Researcher: The design is an antibody Fv against the bacterial small ribosomal subunit protein bS18.

Target: MMRRRKECRFCVEHGEEITPFAGYLSGFLTEKGKIVSRRTTGICARHQRKLTSAIKQARNLGILPYIER

Starting design: VH: QVQLVQSGAEVKKPGSSVKVSCKASGYTFTYSLISWVRQAPGQGLEYLGIIAPNPGYANYNEKFKGRVTITADKSTSTAYMELSSLRSEDTAVYYCARRDVRGSPYGFAFDVWGQGTMVTVSS VL: DVVMTQSPLSLPVTLGQPASISCRSSQSLVPFDGYSFLYWFQQRPGQSPRRLIYKASNLDSGVPDRFSGSGSGTDFTLKISRVEAEDVGVYYCMQDFSITVTFGQGTKLEIK

Backbone model:
Amino acid sequence: MMRRRKECRFCVEHGEEITPFAGYLSGFLTEKGKIVSRRTTGICARHQRKLTSAIKQARNLGILPYIER
Amino acid sequence: QVQLVQSGAEVKKPGSSVKVSCKASGYTFTYSLISWVRQAPGQGLEYLGIIAPNPGYANYNEKFKGRVTITADKSTSTAYMELSSLRSEDTAVYYCARRDVRGSPYGFAFDVWGQGTMVTVSS
Amino acid sequence: DVVMTQSPLSLPVTLGQPASISCRSSQSLVPFDGYSFLYWFQQRPGQSPRRLIYKASNLDSGVPDRFSGSGSGTDFTLKISRVEAEDVGVYYCMQDFSITVTFGQGTKLEIK
Repeated sequence: MMRRRKECRFCVEHGEEITPFAGYLSGFLTEKGKIVSRRTTGICARHQRKLTSAIKQARNLGILPYIER
Repeated sequence: QVQLVQSGAEVKKPGSSVKVSCKASGYTFTYSLISWVRQAPGQGLEYLGIIAPNPGYANYNEKFKGRVTITADKSTSTAYMELSSLRSEDTAVYYCARRDVRGSPYGFAFDVWGQGTMVTVSS
Repeated sequence: DVVMTQSPLSLPVTLGQPASISCRSSQSLVPFDGYSFLYWFQQRPGQSPRRLIYKASNLDSGVPDRFSGSGSGTDFTLKISRVEAEDVGVYYCMQDFSITVTFGQGTKLEIK
């Protein structure tokens, strides 16, 4: 039996909108502050775009760090 | 050493407002967020909201929306929490606490707390 | 809001004996993998809360190694291997995963 690929957490979970104040945003950054690829997270393209937008907003607001370099 | 020092105890009448200050020292004020948490006598901890001091954006616990205002003054490295339309149920110790955003993304939520400010609301 | 449920709410312990506190969240605190956004705080009588554990299992600097945290996802445990008199107080779990930070009800640890 073949294993299915990961389901997008945001597609399968009913929850709050992805916003720059959500604490989980930091969990989608590497130690150097780079946004983790959707290939790694299993997040669908739609939610990855929203996540990326929220992270960029959070960096601009001083909530999350920028990439070092 | 990072410190958060809060203003002194207050006694207020129902229907009035209170504004508690939280002065930060030992770090660059704009590199961290300040949260506010309260604790009624003999009760647990309740989150009020958070501010990013630059540019001054705040987010509030929905339970307090419309009554709580959180602000920051970068020139004095001080955050403020104002609670309006006070009721006896608002009697509590009010704490400020830091979230440092420049460190590791993992371990900095509420790493430093203020000493607390007792607010008593009585008729 | 994410509901945090602690058990027990009252914990009398004999000095030198172990103590264990459970915390359960109403939803997973893991984004996709990695760390759970779960913290443990100690509040001694008359004092501000003090962070003990960050991201479920990481011991804060200056916290004695008799404290440990474990669990992932929705079920978490704080353990004290040998309770000392200075450990008296109230212990809270907390999540900062969602927009609204929430705490457990607290567990009051007392020496019997």

How does it sit?

Modeller: All structures and binding effects here come from computation, not measurement. Numbering is sequential along each chain; binder residues carry VH or VL, and unprefixed residues are the target's.

CDR-L1 hydrogen-bonds to R9 through its backbone and covers G23, Y24, G27, F28 and T41. CDR-L3 lies along E16, T19 and F21 to Y24. VH meets the hydrophobic side chains of F21, L61 and I63. This design is our initial parent sequence.

Researcher: VL P31 rests on G27 and F28, and its backbone bonds to R9. Does VL P31→D weaken or strengthen the predicted association?

Modeller: It weakens it greatly. The mutant cannot be placed reliably, so its contacts are unknown. Proline may both shape the loop and supply a nonpolar surface, which aspartate would not.

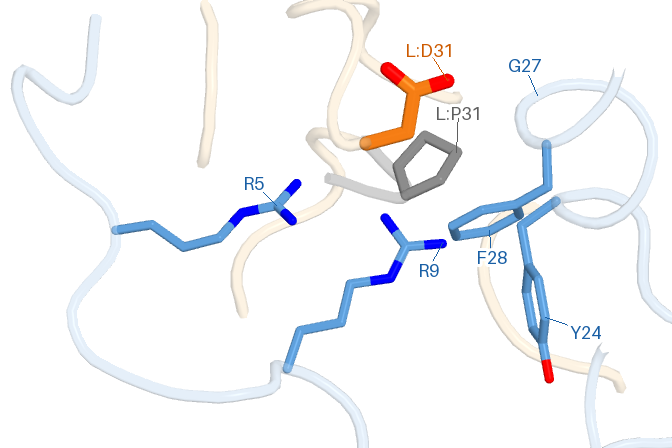
VL P31→D near R9, G27 and F28, with the old side chain gray, the new one orange and target residues blue. Here and below, any dashes link polar atoms that lie close in one sampled model; the text follows the consensus of the predictions, so the two can differ.

Researcher: VH L33, in CDR-H1, touches I63. Is binding impaired by VH L33→F?

Modeller: Yes, predicted binding is impaired. The ring reaches F21 as well as I63, but VL F97 loses a backbone hydrogen bond to G23. A rigid aromatic group may nudge the interface out of register.

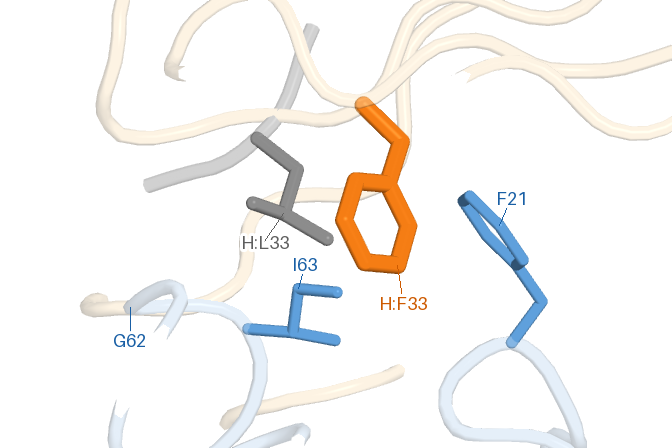
VH L33→F beside F21, G62 and I63.

Researcher: VL F32, in CDR-L1, lies against F28 and T41. Describe the change in predicted affinity from VL F32→P.

Modeller: Predicted affinity falls. No dependable bound structure emerges to explain it, though a second consecutive proline could force an unsuitable loop shape.

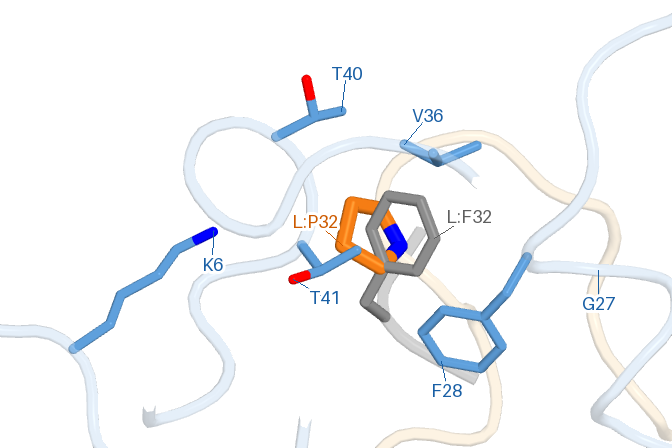
VL F32→P with F28, V36, T40 and T41.

Researcher: VL I99, in CDR-L3, contacts E16, T19, F21 and A22, with a backbone bond to E16. How does VL I99→S compare with the parent sequence?

Modeller: It outperforms it in predicted affinity and is carried forward. Serine keeps the backbone bond and adds hydrogen bonds to E16 and T19. Elsewhere, VH R102 bonds to the G62 backbone and VL P31 meets Y24. A small polar side chain probably suits the carboxylate and hydroxyl here better than a hydrocarbon does.

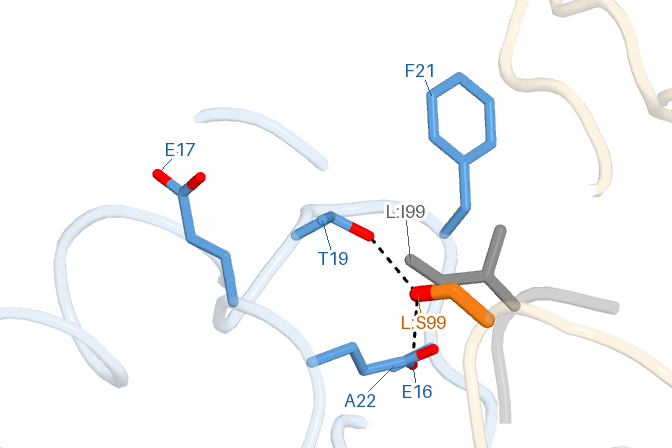
VL I99→S among E16, T19, F21 and A22.

Researcher: VL F97, in CDR-L3, presses against R9 and Y24 and pairs its backbone with those of G23 and Y24. State how VL F97→Q alters the interaction.

Modeller: The modelled interaction is greatly diminished. Glutamine retains the backbone bonds and the Y24 contact but leaves R9. VL S28 also loses its bond to R9, and VH R102 leaves G62. The ring's broad face may hold R9 in position for CDR-L1.

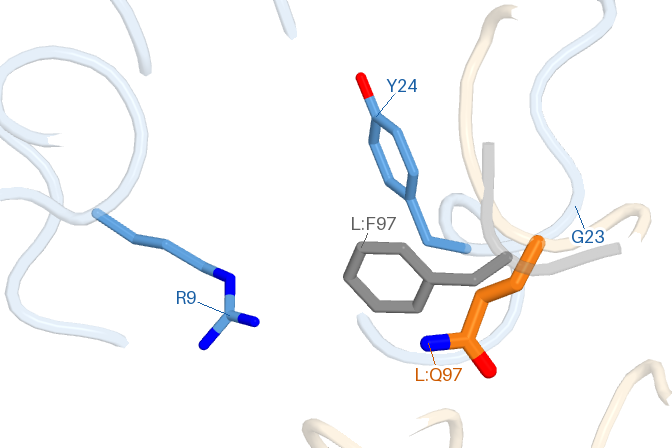
VL F97→Q with R9, G23 and Y24.

Researcher: VL T100, in CDR-L3, only grazes E16. Does VL T100→N weaken or strengthen the association?

Modeller: It is predicted to do neither, so threonine stays. Asparagine is just as peripheral to E16. VL Q27 gains contact with E13, and VL S99 with T19 and A22, while VH R102 leaves G62; these shifts may offset one another.

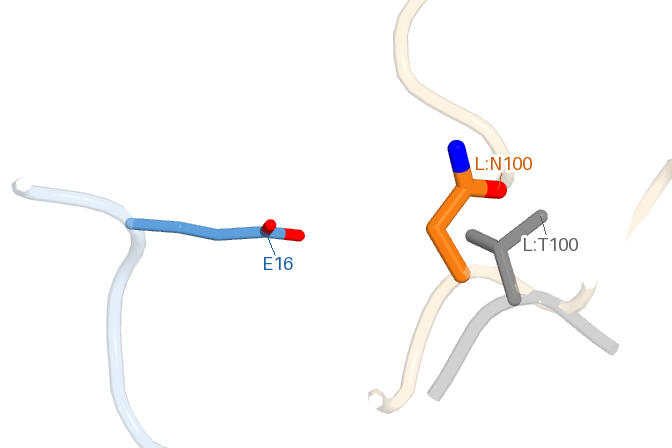
VL T100→N next to E16.

Researcher: In the current parent sequence, VH L33 touches both F21 and I63. Is binding impaired by VH L33→R?

Modeller: No, predicted binding is preserved, though leucine is kept. Arginine touches only I63. VH R99 and VH R102 lose their bonds to the F21 and G62 backbones respectively, while VL S99 gains contact with F21. Arginine's flexible hydrocarbon stem may stand in for leucine more easily than a ring can.

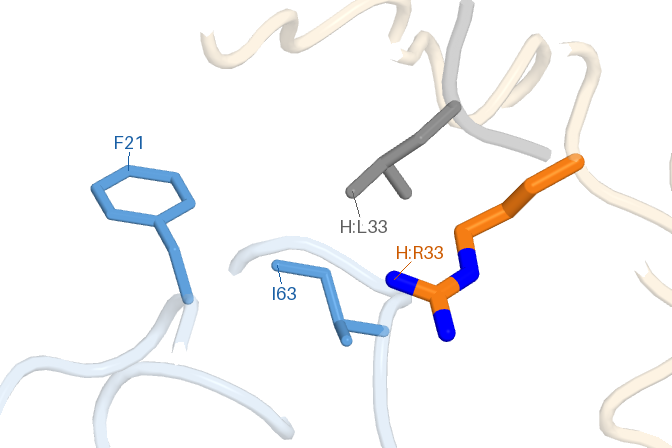
VH L33→R beside F21 and I63.

Researcher: VL Y35, in CDR-L1, has no lasting contact with the target. What happens to predicted affinity with VL Y35→N?

Modeller: It holds steady, and the parent sequence stands. Asparagine finds no stable partner either, so this position probably contributes little. VH R102 again leaves G62, suggesting that link is dispensable.

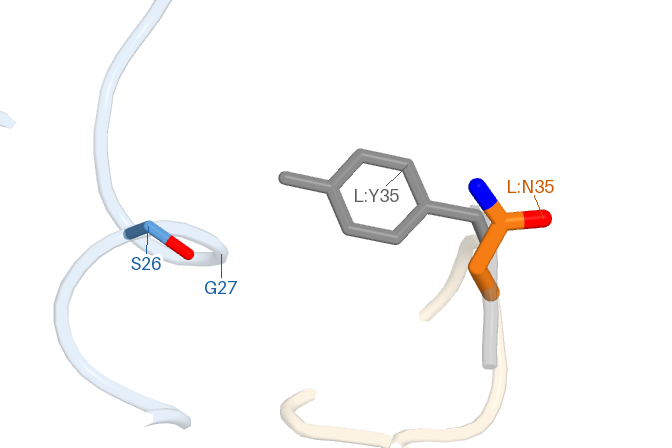
VL Y35→N with S26 and G27.

Researcher: Back to VL F97, whose ring meets R9 and Y24. How does the VL F97→L mutant compare in affinity?

Modeller: It is predicted to fall short of the parent sequence. Leucine keeps Y24 and the backbone pairing but misses R9. CDR-H3 contacts shift: VH P105 meets P65 and VH Y106 bonds to the P20 and F21 backbones, while VH R99 and VH R102 lose their bonds. Leucine costs less than glutamine, so hydrophobicity probably helps, but neither replaces the ring against R9.

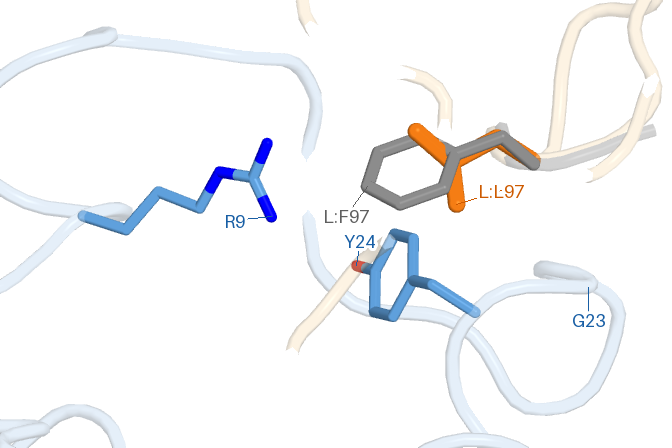
VL F97→L with R9, G23 and Y24.

Researcher: VL F32 now nestles among F28, V36, T40 and T41. State how VL F32→N alters the interaction.

Modeller: It leaves the predicted strength essentially unaltered and is not adopted. Asparagine touches only G27. VH Y106 picks up L64 and VL S99 picks up T19, while VH R102 leaves G62. Since the aromatic contacts can go at little cost, proline's penalty more likely came from its backbone restriction.

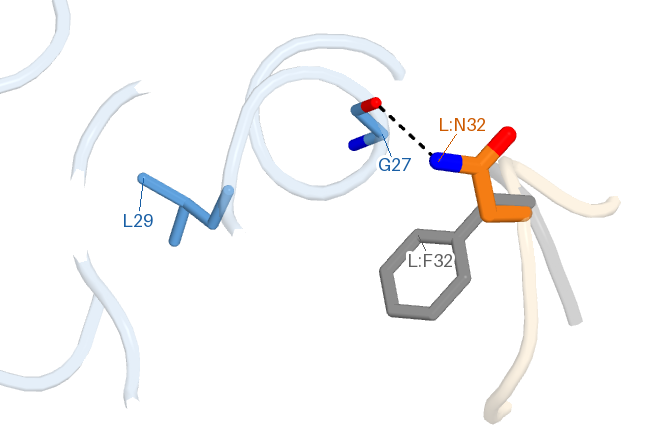
VL F32→N near G27 and L29, with the old binder laid onto the new pose.

Researcher: VL D96, in CDR-L3, shares a backbone-to-backbone hydrogen bond with G23. Does VL D96→Y weaken or strengthen the association?

Modeller: It strengthens the predicted association and joins VL S99 in the parent sequence. Tyrosine lies against G23 in place of that bond. VL S98 gains contact with E16, and VL P31 loses Y24. Glycine leaves the helix surface exposed, and a flat ring may cover it better than a charged carboxylate.

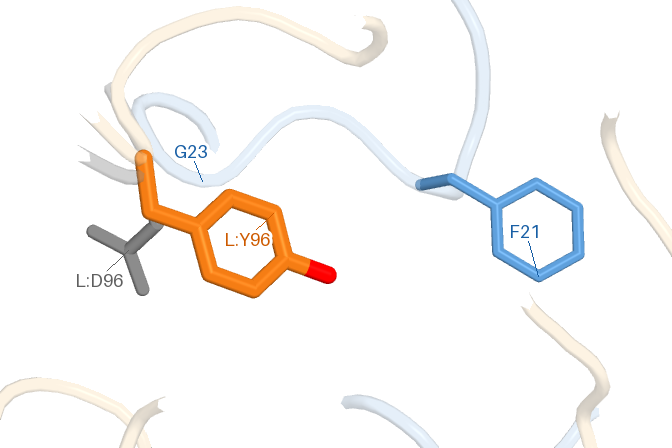
VL D96→Y beside F21 and G23.

Researcher: VH L33 still touches F21 and I63. Is binding impaired by VH L33→F in this new background?

Modeller: Yes, predicted binding is impaired again. Phenylalanine adds L61, but VH Y57 loses that same residue, VL Y96 loses G23, and VL S98 loses E16. The ring seems to gain its local contact at the expense of the wider fit.

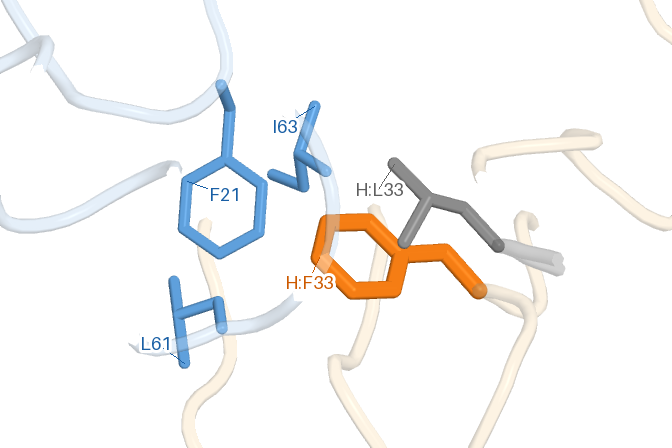
VH L33→F with F21, L61 and I63.

Researcher: VL P31 still sits on G27 and F28 with its backbone bonded to R9. Describe the effect of VL P31→A on predicted affinity.

Modeller: Predicted affinity falls. Alanine merely brushes R9, Y24 and G27. A new hydrogen bond from VL S28 to R9 and a contact between VL D33 and G27 do not compensate. As even a neutral replacement suffers, proline's ring itself probably matters.

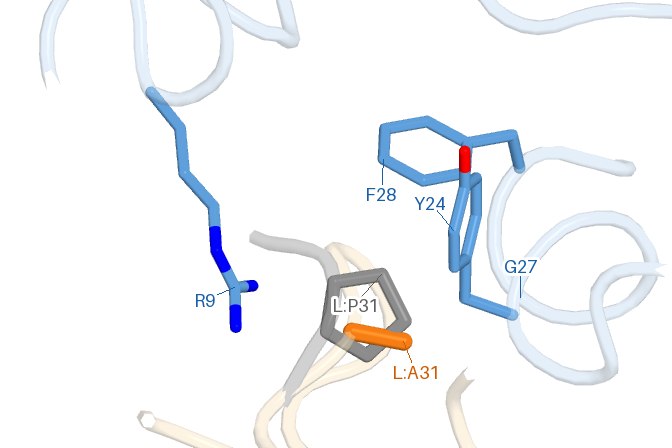
VL P31→A near R9, Y24, G27 and F28.

Researcher: VH Y106, in CDR-H3, leans on S26. How does VH Y106→F compare with the parent sequence?

Modeller: It matches it closely in computed affinity, so tyrosine remains. Phenylalanine lacks the hydroxyl and makes no persistent target contact, which suggests the S26 contact is worth little.

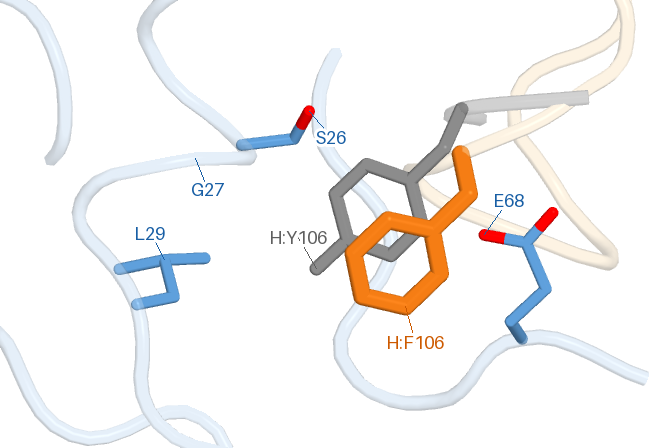
VH Y106→F with S26, G27, L29 and E68.

Researcher: VL Y96 covers G23. State how VL Y96→T alters the interaction.

Modeller: The predicted interaction is diminished. Threonine restores the backbone bond to G23, while VH Y57 gains P20 and VL S99 gains a contact with T19. However, VL F32 loses F28, VL F37 loses Y24, and VL S98 loses E16. Aspartate and threonine both make that backbone bond and both trail tyrosine, so the ring's fit appears more valuable.

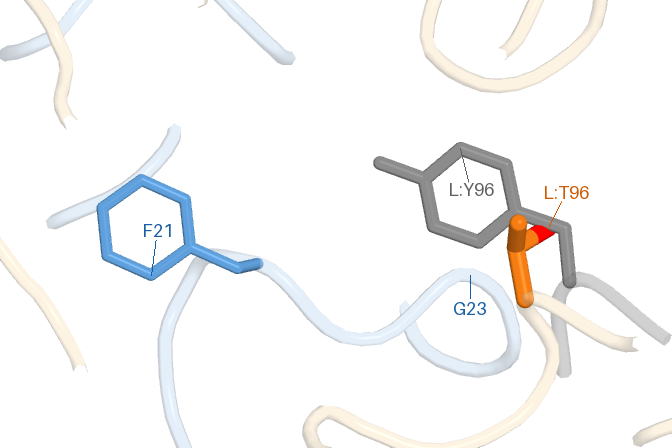
VL Y96→T beside F21 and G23.

Researcher: VL S99 hydrogen-bonds to E16, T19 and the A22 backbone. Does VL S99→N weaken or strengthen the association?

Modeller: Neither, by the prediction, and serine stays. Asparagine bonds to T19 and the E17 backbone. VL S98 and VL T100 let go of E16, while VL S98 gains a backbone bond to G23. This polar patch seems to accept more than one hydrogen-bond arrangement.

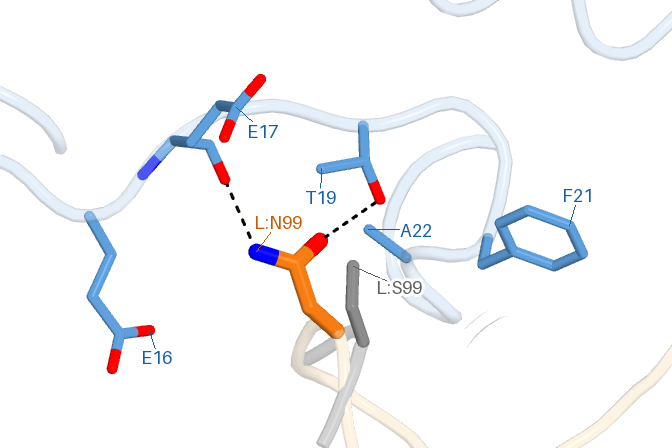
VL S99→N among E16, E17, T19 and A22.

Researcher: VL S98, in CDR-L3, rests against E16. Is binding impaired by VL S98→T?

Modeller: Not at all; predicted binding is enhanced, and the mutation is kept. Threonine also touches E16, and VL D1 no longer sits close to that like charge. Reduced repulsion, or a loop steadied by the branched side chain, might help, but the direct contacts do not explain the gain.

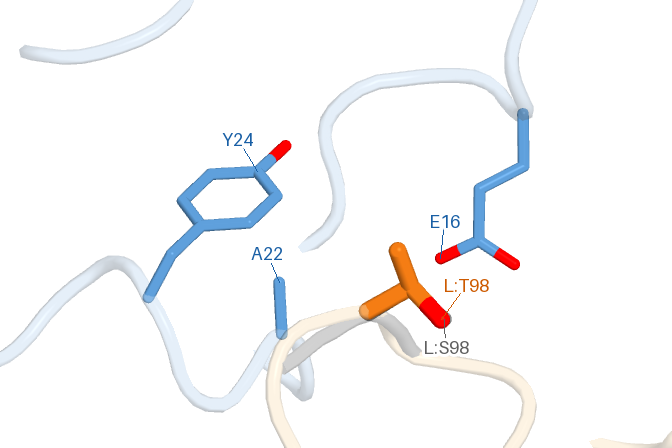
VL S98→T with E16, A22 and Y24.

Researcher: Which design is best overall?

Modeller: The one combining VL D96→Y, VL S98→T and VL I99→S, all in CDR-L3. Its predicted binding is far better than the starting design's, and its interface is modelled with confidence.

Final design: VH: QVQLVQSGAEVKKPGSSVKVSCKASGYTFTYSLISWVRQAPGQGLEYLGIIAPNPGYANYNEKFKGRVTITADKSTSTAYMELSSLRSEDTAVYYCARRDVRGSPYGFAFDVWGQGTMVTVSS VL: DVVMTQSPLSLPVTLGQPASISCRSSQSLVPFDGYSFLYWFQQRPGQSPRRLIYKASNLDSGVPDRFSGSGSGTDFTLKISRVEAEDVGVYYCMQYFTSTVTFGQGTKLEIK

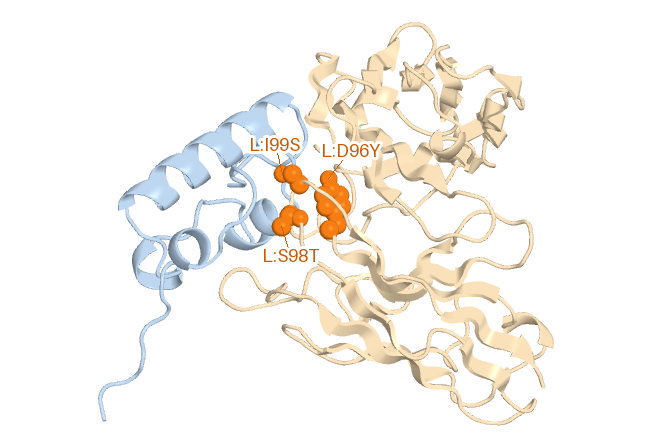
The whole final complex, with the target pale blue, the binder pale orange and side chains that differ from the start as orange spheres.

Researcher: What does this target want from a binder?

Modeller: The predictions favor a CDR-L3 with an aromatic part and a polar part. VL Y96 covers G23 and bonds to the F21 backbone, while VL F97 spans R9 and Y24. Small hydroxyl-bearing residues follow: VL T98 touches E16, VL S99 bonds to E16 and T19, and VL T100 bonds to E16. Asparagine is tolerated at VL 99 or VL 100.

In CDR-L1, they favor proline at VL 31, against G27 and F28, with the loop's backbone bonded to R9. VH covers F21, L61 and I63, and leucine or flexible arginine fits at VH 33. There is some latitude at VL 32, VL 35 and VH 106.

They disfavor replacing VL P31 or VL F97, and placing proline at VL 32, phenylalanine at VH 33, aspartate or threonine at VL 96, or hydrophobic isoleucine in the polar site at VL 99.